# Fitting a nanobody to PaaI

On this face of PaaI, a bacterial phenylacetic acid degradation protein, acidic and basic side chains mingle with nonpolar ones, and glycine-containing loops border the strands. How can a nanobody cover such a mixed surface without stranding polar groups away from water? Every structure and binding outcome here comes from computer prediction, not measurement.

Target sequence: MTVERVRDFIMARDTFAQHLGMSLDEVREGFARATMPVDDRHRNGVGLVHGGAIFALADLAFAAAANTSGVVSLSLTASISFLNAGRKGPLAAEAREISATKRIATYEVRVLDGEGTLLALCQATAYRKSHPIPEDDEEGKATS

Starting nanobody: EVQLVESGGGLVQAGGSLRLSCVASGIIIRKSFMAWYRQPPGNERDWVATIVSPYTYYADSVKGRFTVSRDNAKNTLYLQMNSLEPEDTATYYCWDFTNRIWGQGTLVTVSS

Backbone model:
């Protein structure tokens, strides 16, 4: 699967992200940005942006960035710190590859609101499988 | 390297309109995460509007009066400001969240 097709492949299959109104704005080698509006679907019981919604956005960006490697990548670990309360959208998550071996790649994901406040910082790892992405399925399947 | 250059500021009477431009080099803004901020004289820099495809978002004080947009052919971000008020007087900056780069600013003065 080419880098150009990763965005469309993930978004066609991730119905959870679709339900939350998420989009992949940019995907390039080792980088992705995901965006999400904030409305009632995303709020917790006290009216702040739900930590789960913040993590889901970070996870989408991470999955997109990880799948730019040219092989199938699976989520291995993720750790998130919630640094500031989320109040208004939009939110954007930017995932960047910070280190990689043949099998393990590590990403940093920063989640920002529309005013530039850092809401969360996430570190995630992906396990890179040995299989190349199939050439016959250009709009193919991904495992996240 | 990313550079951002704002223009289009000036003196305008209350009720008037201006369009600010932010010309980017070193990136293609079609897929960028960018914002306009403003700094009123003697005050802190305040958020005005954000564009990150497909969304645009606005501070409450400018909703309905200001519109952020982009022209991909010119690699330019715009801020259309209508129904200007003296409280809109500020230096306006564009900001790229991804590269963490500010433009130099363009001054808007709204007279009574």
């Amino acid at each position: 699967m080419t880098v150009e097709r990763v965005r469309d492949f993930i978004m066609a299959r991730d119905t959870f992200a679709q339900h939350l109104g998420m989009s992949l704005d940019e995907v390039r080698e080792g980088f992705a940005r995901a965006t999400m509006p904030v409305d009632d679907r995303h709020r917790n019981g006290v009216g702040l942006v739900h930590g789960g919604a913040i993590f889901a956005l970070a996870d989408l960006a991470f999955a997109a960035a990880a799948n730019t490697s040219g092989v199938v990548s699976l989520s291995l670990t993720a750790s998130i710190s919630f640094l500031n309360a989320g109040r208004k959208g939009p939110l954007a998550a930017e995932a960047r590859e910070i280190s990689a071996t043949k099998r393990i790649a590590t990403y940093e994901v920063r989640v920002l609101d529309g005013e530039g406040t850092l809401l969360a910082l996430c570190q995630a790892t992906a396990y890179r499988k040995s299989h190349p992405i199939p050439e016959d399925d250009e709009e193919g399947k991904a495992t996240s | 390297e990313v550079q951002l250059v704002e223009s289009g500021g000036g003196l305008v009477q209350a009720g008037g309109s201006l369009r600010l431009s932010c010309v980017a080099s070193g990136i293609i803004i079609r897929k960028s995460f960018m914002a306009w901020y403003r700094q009123p004289p003697g005050n802190e820099r305040d958020w005005v509007a954000t564009i990150v495809s497909p969304y645009t978002y606005y501070a409450d004080s400018v909703k309905g009066r200001f519109t952020v947009s982009r022209d991909n052919a010119k690699n330019t971000l715009y801020l259309q400001m209508n129904s200007l008020e003296p409280e809109d007087t500020a230096t306006y900056y564009c900001w790229d969240f991804t590269n963490r780069i500010w433009g130099q600013g363009t001054l808007v003065t709204v007279s009574s």

Numbering is sequential along each chain rather than by an antibody scheme. Each design makes replacements in the incumbent, the best nanobody so far, and is compared with it.

## 1. Ser32Gly

Problem: Ser32 in the binder's CDR1 only grazes target Arg33. What does Ser32Gly do?

Solution: Predicted binding is stronger, and this design becomes the incumbent. Glycine still grazes Arg33, while binder Tyr57 loses its packing against target Gly89. These contacts do not explain the gain.

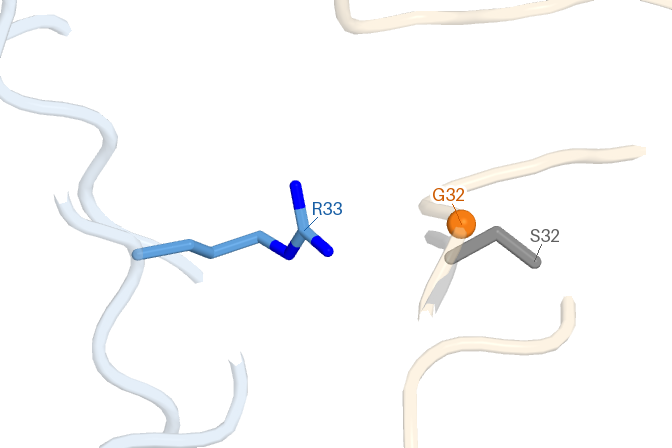
Ser32Gly beside target Arg33, with the old side chain gray, the new residue orange and the target blue. Here and below, any dashes link polar atoms that lie close in one sampled model; some don't hold up in repeat predictions, and the text doesn't count them.

## 2. Thr50Asp + Phe97Leu

Problem: Thr50 in CDR2 packs against target Gly114 and hydrogen-bonds to its backbone, while Phe97 in CDR3 rests on target Gly116. How does Thr50Asp + Phe97Leu fare?

Solution: It ranks far worse, with no reliable predicted pose. Either the new charge or the missing ring could be responsible.

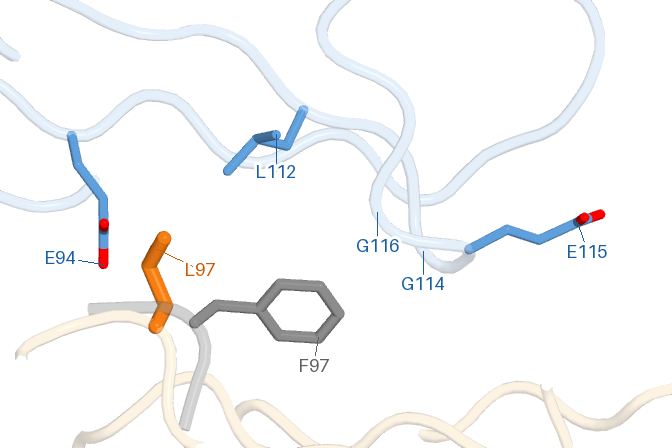
Phe97Leu overlaid on the incumbent's pose, near target Leu112, Glu115 and Gly116.

## 3. Tyr57Leu + Arg100Glu

Problem: Tyr57 in CDR2 lies against target Lys88, Pro90 and Gly114, and Arg100 in CDR3 sits near target Arg110. What follows from Tyr57Leu + Arg100Glu?

Solution: Predicted affinity increases, and both replacements carry forward. Leu57 keeps the Pro90 and Gly114 contacts, and Glu100 forms a salt bridge with Arg110, though binder Tyr55 loses packing against target Thr35 and Pro37. Turning repulsion into attraction plausibly helps, but neither replacement is tested alone.

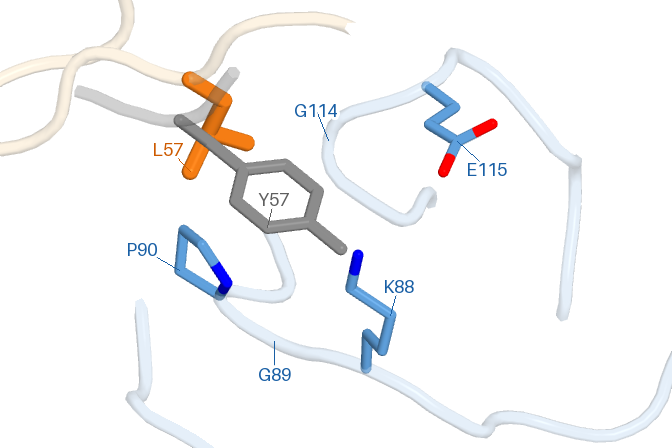
Tyr57Leu beside target Lys88, Pro90 and Gly114.

## 4. Arg30Asn + Val52Glu

Problem: Arg30 in CDR1 brushes target Glu26, and Val52 in CDR2 brushes target Asp25, Arg33 and Thr35. What about Arg30Asn + Val52Glu?

Solution: Predicted binding is much weaker, and the placement is uncertain. The pair removes a positive charge and adds a negative one near two target acids, which may cause repulsion.

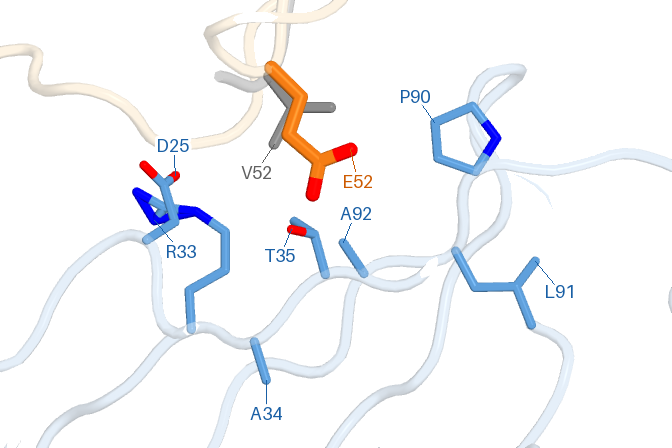
Val52Glu overlaid on the incumbent's pose, near target Asp25, Arg33 and Thr35.

## 5. Phe97Asp

Problem: Binder Phe97 now packs against target Leu112 and Gly116, and its backbone hydrogen-bonds to target Arg110. What happens with Phe97Asp?

Solution: The modelled interaction gets far weaker, leaving no dependable pose. Aspartate probably gives up nonpolar packing and brings a charge close to target Glu94 and Glu115.

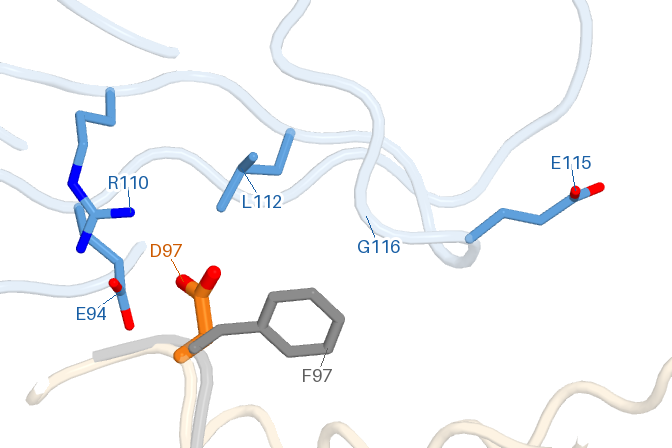
Phe97Asp overlaid on the incumbent's pose, near target Glu94, Leu112 and Glu115.

## 6. Ser53Gly + Leu57Ala

Problem: In CDR2, Ser53 lightly touches target Asp25 and Thr35, while Leu57 covers target Pro90 and Gly114. Where does Ser53Gly + Leu57Ala rank?

Solution: It ranks about level, so the incumbent stays. Ala57 only skims target Gly89 and Pro90, but the Gly53 backbone hydrogen-bonds to Asp25, and binder Tyr55 regains target Thr35 and Pro37. Gains and losses may cancel.

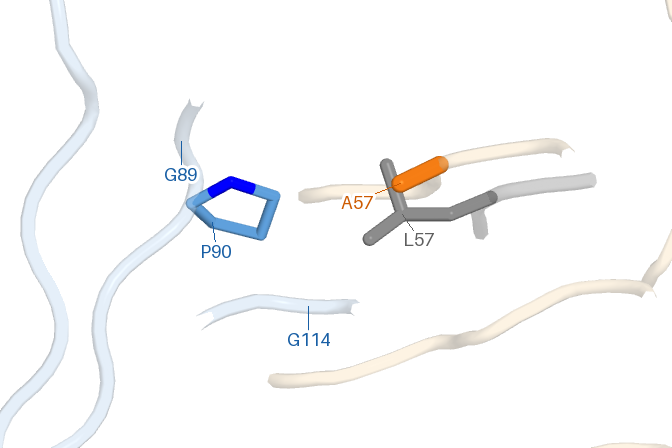
Leu57Ala beside target Gly89, Pro90 and Gly114.

## 7. Phe33Glu + Tyr55Leu

Problem: Phe33 in CDR1 packs against target Arg33, Ala92 and Leu112, and Tyr55 in CDR2 against target Pro90. What comes of Phe33Glu + Tyr55Leu?

Solution: Predicted affinity decreases sharply, and no trustworthy pose emerges. Burying glutamate on a largely nonpolar patch is probably costly, though losing the tyrosine ring may contribute.

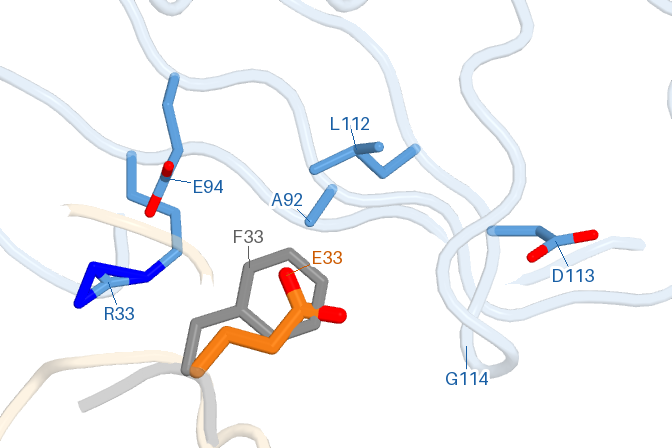
Phe33Glu overlaid on the incumbent's pose, near target Arg33, Ala92 and Leu112.

## 8. Phe33Tyr

Problem: Phe33Tyr adds one hydroxyl to the binder ring that meets target Arg33, Ala92 and Leu112. What is its effect?

Solution: It is expected to hurt greatly. Tyrosine keeps Ala92 and Leu112 and hydrogen-bonds to the backbone of target Asp113, Gly114 and Gly116, but no longer packs against Arg33. Binder Phe97 trades target Gly116 for Glu94 and Arg110, and binder Trp95 meets Leu112. The new bonds may not repay burying the hydroxyl and rearranging its neighbors.

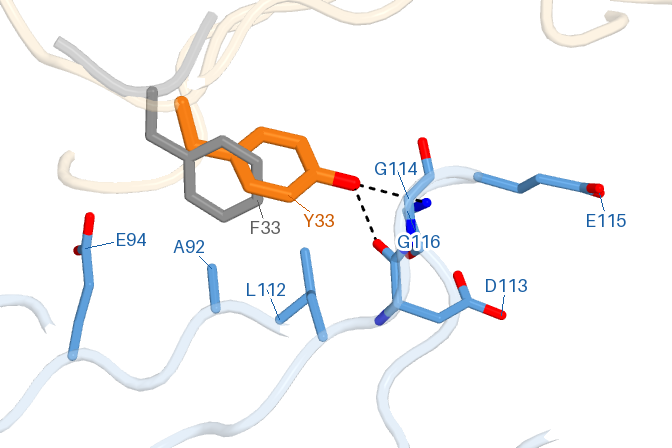
Phe33Tyr beside target Ala92, Leu112, Asp113, Gly114 and Gly116.

## 9. Leu57Ser

Problem: Binder Leu57 rests on target Pro90 and Gly114. How does Leu57Ser compare?

Solution: Predicted binding is far weaker. Serine exchanges that packing for a hydrogen bond to the Gly114 backbone. Since alanine is tolerated in design 6, albeit with a second replacement, polarity may matter more than size.

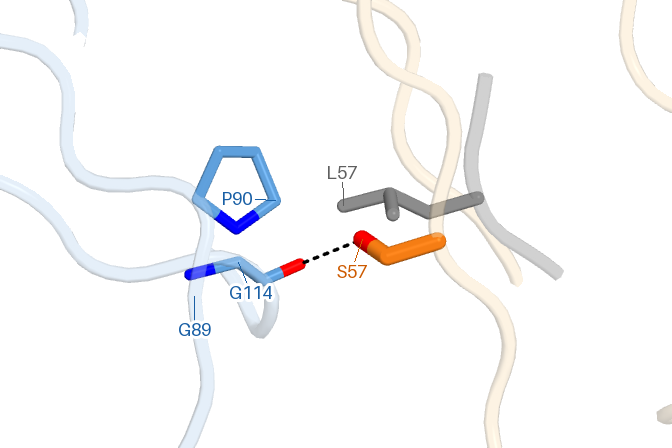
Leu57Ser beside target Gly89, Pro90 and Gly114.

## 10. Phe33Ile + Phe97Ser

Problem: Binder Phe33 and Phe97 both touch target Leu112, from CDR1 and CDR3 respectively. What does Phe33Ile + Phe97Ser bring?

Solution: The design ranks much worse and cannot be placed with confidence. Two smaller side chains probably leave Leu112 poorly covered.

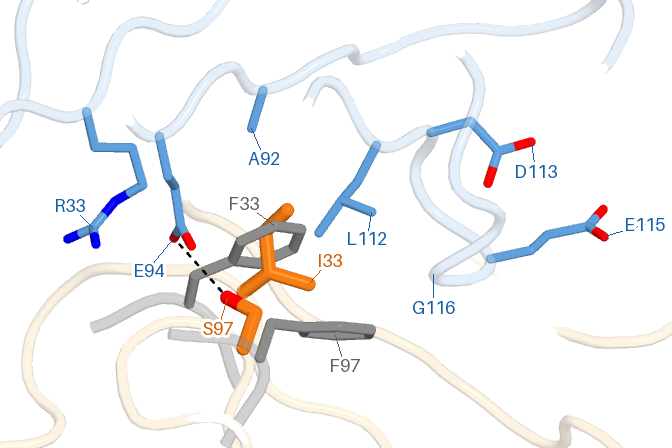
Phe33Ile + Phe97Ser near target Arg33, Ala92, Leu112 and Gly116.

## 11. Thr50Tyr + Tyr55Trp

Problem: In CDR2, Thr50 hydrogen-bonds to the backbone of target Gly114, and Tyr55 leans on target Pro90. What happens with the larger side chains of Thr50Tyr + Tyr55Trp?

Solution: The modelled interaction gets much weaker, with no settled pose. Crowding is plausible, but cannot be assigned to either position.

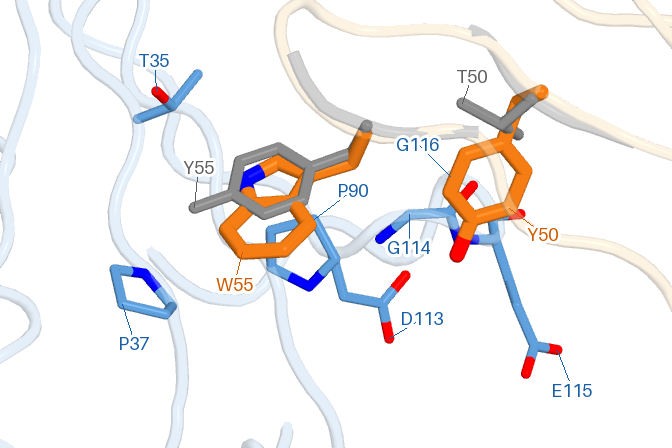
Thr50Tyr + Tyr55Trp overlaid on the incumbent's pose, near target Pro37, Pro90 and Gly114.

## 12. Phe33Leu + Phe97Trp

Problem: Phe33Leu + Phe97Trp shrinks one of the binder's rings on target Leu112 to an aliphatic chain and enlarges the other. How does this trade turn out?

Solution: Predicted affinity decreases steeply, and the pose is unreliable. Both residues remain hydrophobic, which suggests that shape matters too.

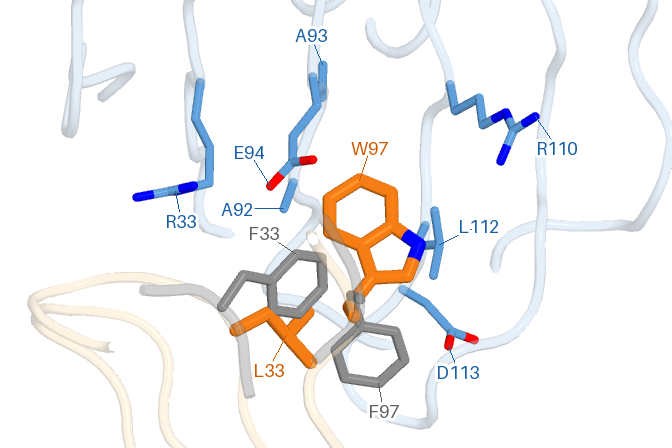
Phe33Leu + Phe97Trp near target Arg33, Ala92, Arg110 and Leu112.

## 13. Lys31Thr + Ser53Gly

Problem: Lys31 in CDR1 sits near target Arg7, and its backbone hydrogen-bonds to target Arg33. Ser53 in CDR2 grazes target Asp25 and Thr35. What does Lys31Thr + Ser53Gly do?

Solution: The modelled interaction gets stronger, making this the incumbent. Thr31 keeps the backbone bond and packs against target Glu26, Gly53 just reaches Asp25, and binder Tyr55 regains target Pro37. Relief of repulsion from Arg7 may help, though the credit cannot be divided.

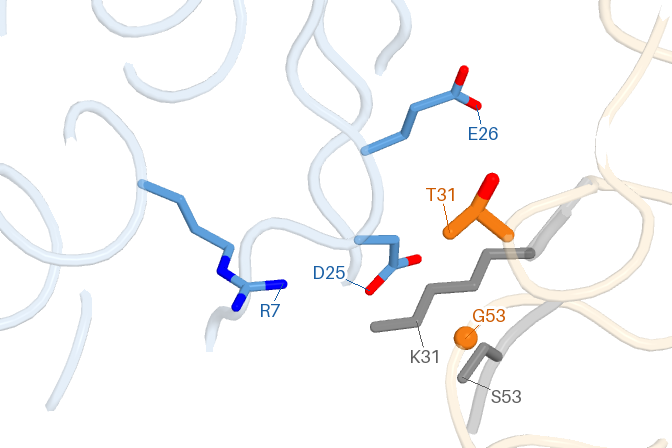
Lys31Thr + Ser53Gly beside target Arg7, Asp25 and Glu26.

## 14. Gly53Arg + Phe97Leu

Problem: Binder Gly53 skims target Asp25, and binder Phe97 now packs against target Glu115 and Gly116. Where does Gly53Arg + Phe97Leu land?

Solution: Predicted binding is weaker. Arg53 forms a salt bridge and a hydrogen bond with Asp25, while Leu97 makes a backbone bond to target Arg110 but loses the ring's packing. That loss may outweigh an exposed salt bridge, or arginine may itself fit poorly.

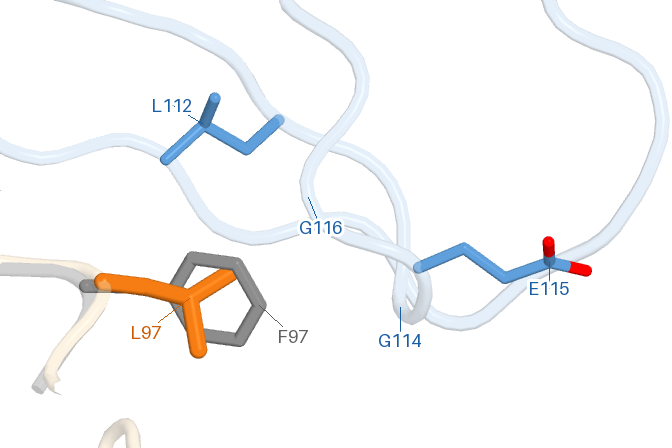
Phe97Leu beside target Leu112, Glu115 and Gly116.

## 15. Pro54Lys + Leu57Ala

Problem: In CDR2, Pro54 brushes target Asp25 and Thr35, and Leu57 covers target Pro90 and Gly114. What about Pro54Lys + Leu57Ala?

Solution: Predicted affinity is essentially unchanged, and the incumbent stands. Lys54 grazes target Ser23, and Ala57 skims target Gly89 and Pro90. Binder Trp47 gains packing and a hydrogen bond at Gly114, and binder Val52 packs against Thr35, perhaps compensating for the lost leucine.

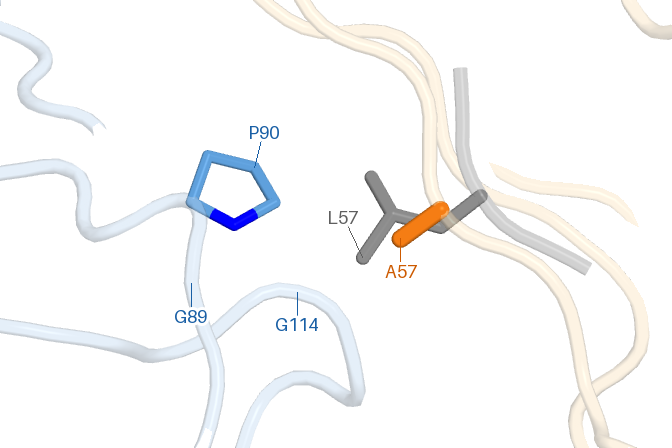
Leu57Ala beside target Gly89, Pro90 and Gly114.

## 16. Thr50Asp + Pro54Ala

Problem: Binder Thr50 packs against and hydrogen-bonds to target Gly114, while binder Pro54 lightly touches target Asp25 and Thr35. How does Thr50Asp + Pro54Ala fare?

Solution: It ranks far worse, without a credible pose. Thr50Asp also appears in design 2, so suspicion falls on an acid facing backbone carbonyls and target Glu115, though it is never tested alone.

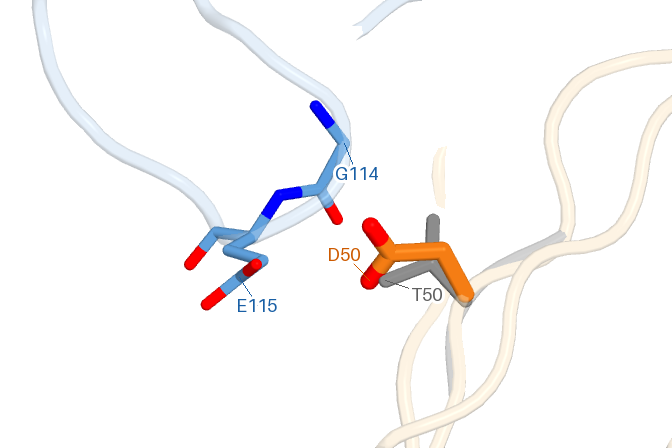
Thr50Asp overlaid on the incumbent's pose, near target Gly114 and Glu115.

## 17. Thr98His

Problem: Thr98 in CDR3 packs against target Phe31 and Glu94 and hydrogen-bonds to target Arg33, Glu94 and, through its backbone, Arg96. What does Thr98His do?

Solution: The replacement is expected to hurt severely. Histidine keeps the packing and bonds to target Arg28, Glu94 and Arg96, but loses Arg33. The larger ring may disturb a network that threonine fits closely.

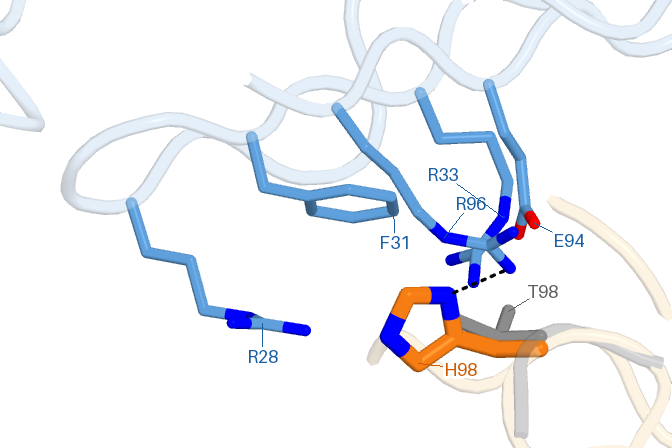
Thr98His among target Arg28, Phe31, Arg33, Glu94 and Arg96.

## What PaaI asks of a binder

The best design is design 13, carrying Lys31Thr + Ser32Gly + Ser53Gly + Tyr57Leu + Arg100Glu. It ranks far better than the start, and its interface is confidently predicted.

Final nanobody: EVQLVESGGGLVQAGGSLRLSCVASGIIIRTGFMAWYRQPPGNERDWVATIVGPYTLYADSVKGRFTVSRDNAKNTLYLQMNSLEPEDTATYYCWDFTNEIWGQGTLVTVSS

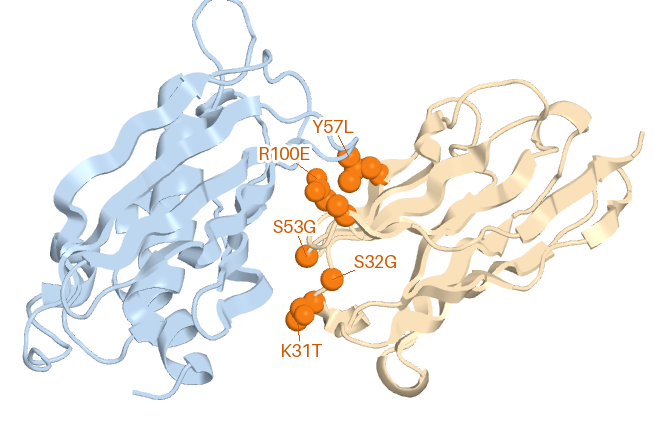
The final complex, with the target pale blue, the binder pale orange and side chains that differ from the start as orange spheres.

The predictions favor two binder phenylalanines: Phe33 on target Arg33, Ala92 and Leu112, and Phe97 against the target's Glu115 and Gly116. They favor a compact hydrogen-bonding threonine at binder position 98, beside target Arg33 and Glu94, and probably another at 50, against target Gly114. Binder Tyr37 and Trp47, never replaced, hold target Glu115, while Tyr55 covers target Pro37 and Pro90.

Around this core, the predictions prefer glycine at binder position 32 and a nonpolar side chain at 57. On the evidence of paired replacements, they also prefer a neutral residue at 31, near target Arg7, and an acid at 100, opposite target Arg110. They argue against an acid at 97, probably against acids at 33, 50 and 52, and against trading a close fit for new hydrogen bonds, as with Phe33Tyr, Leu57Ser and Thr98His.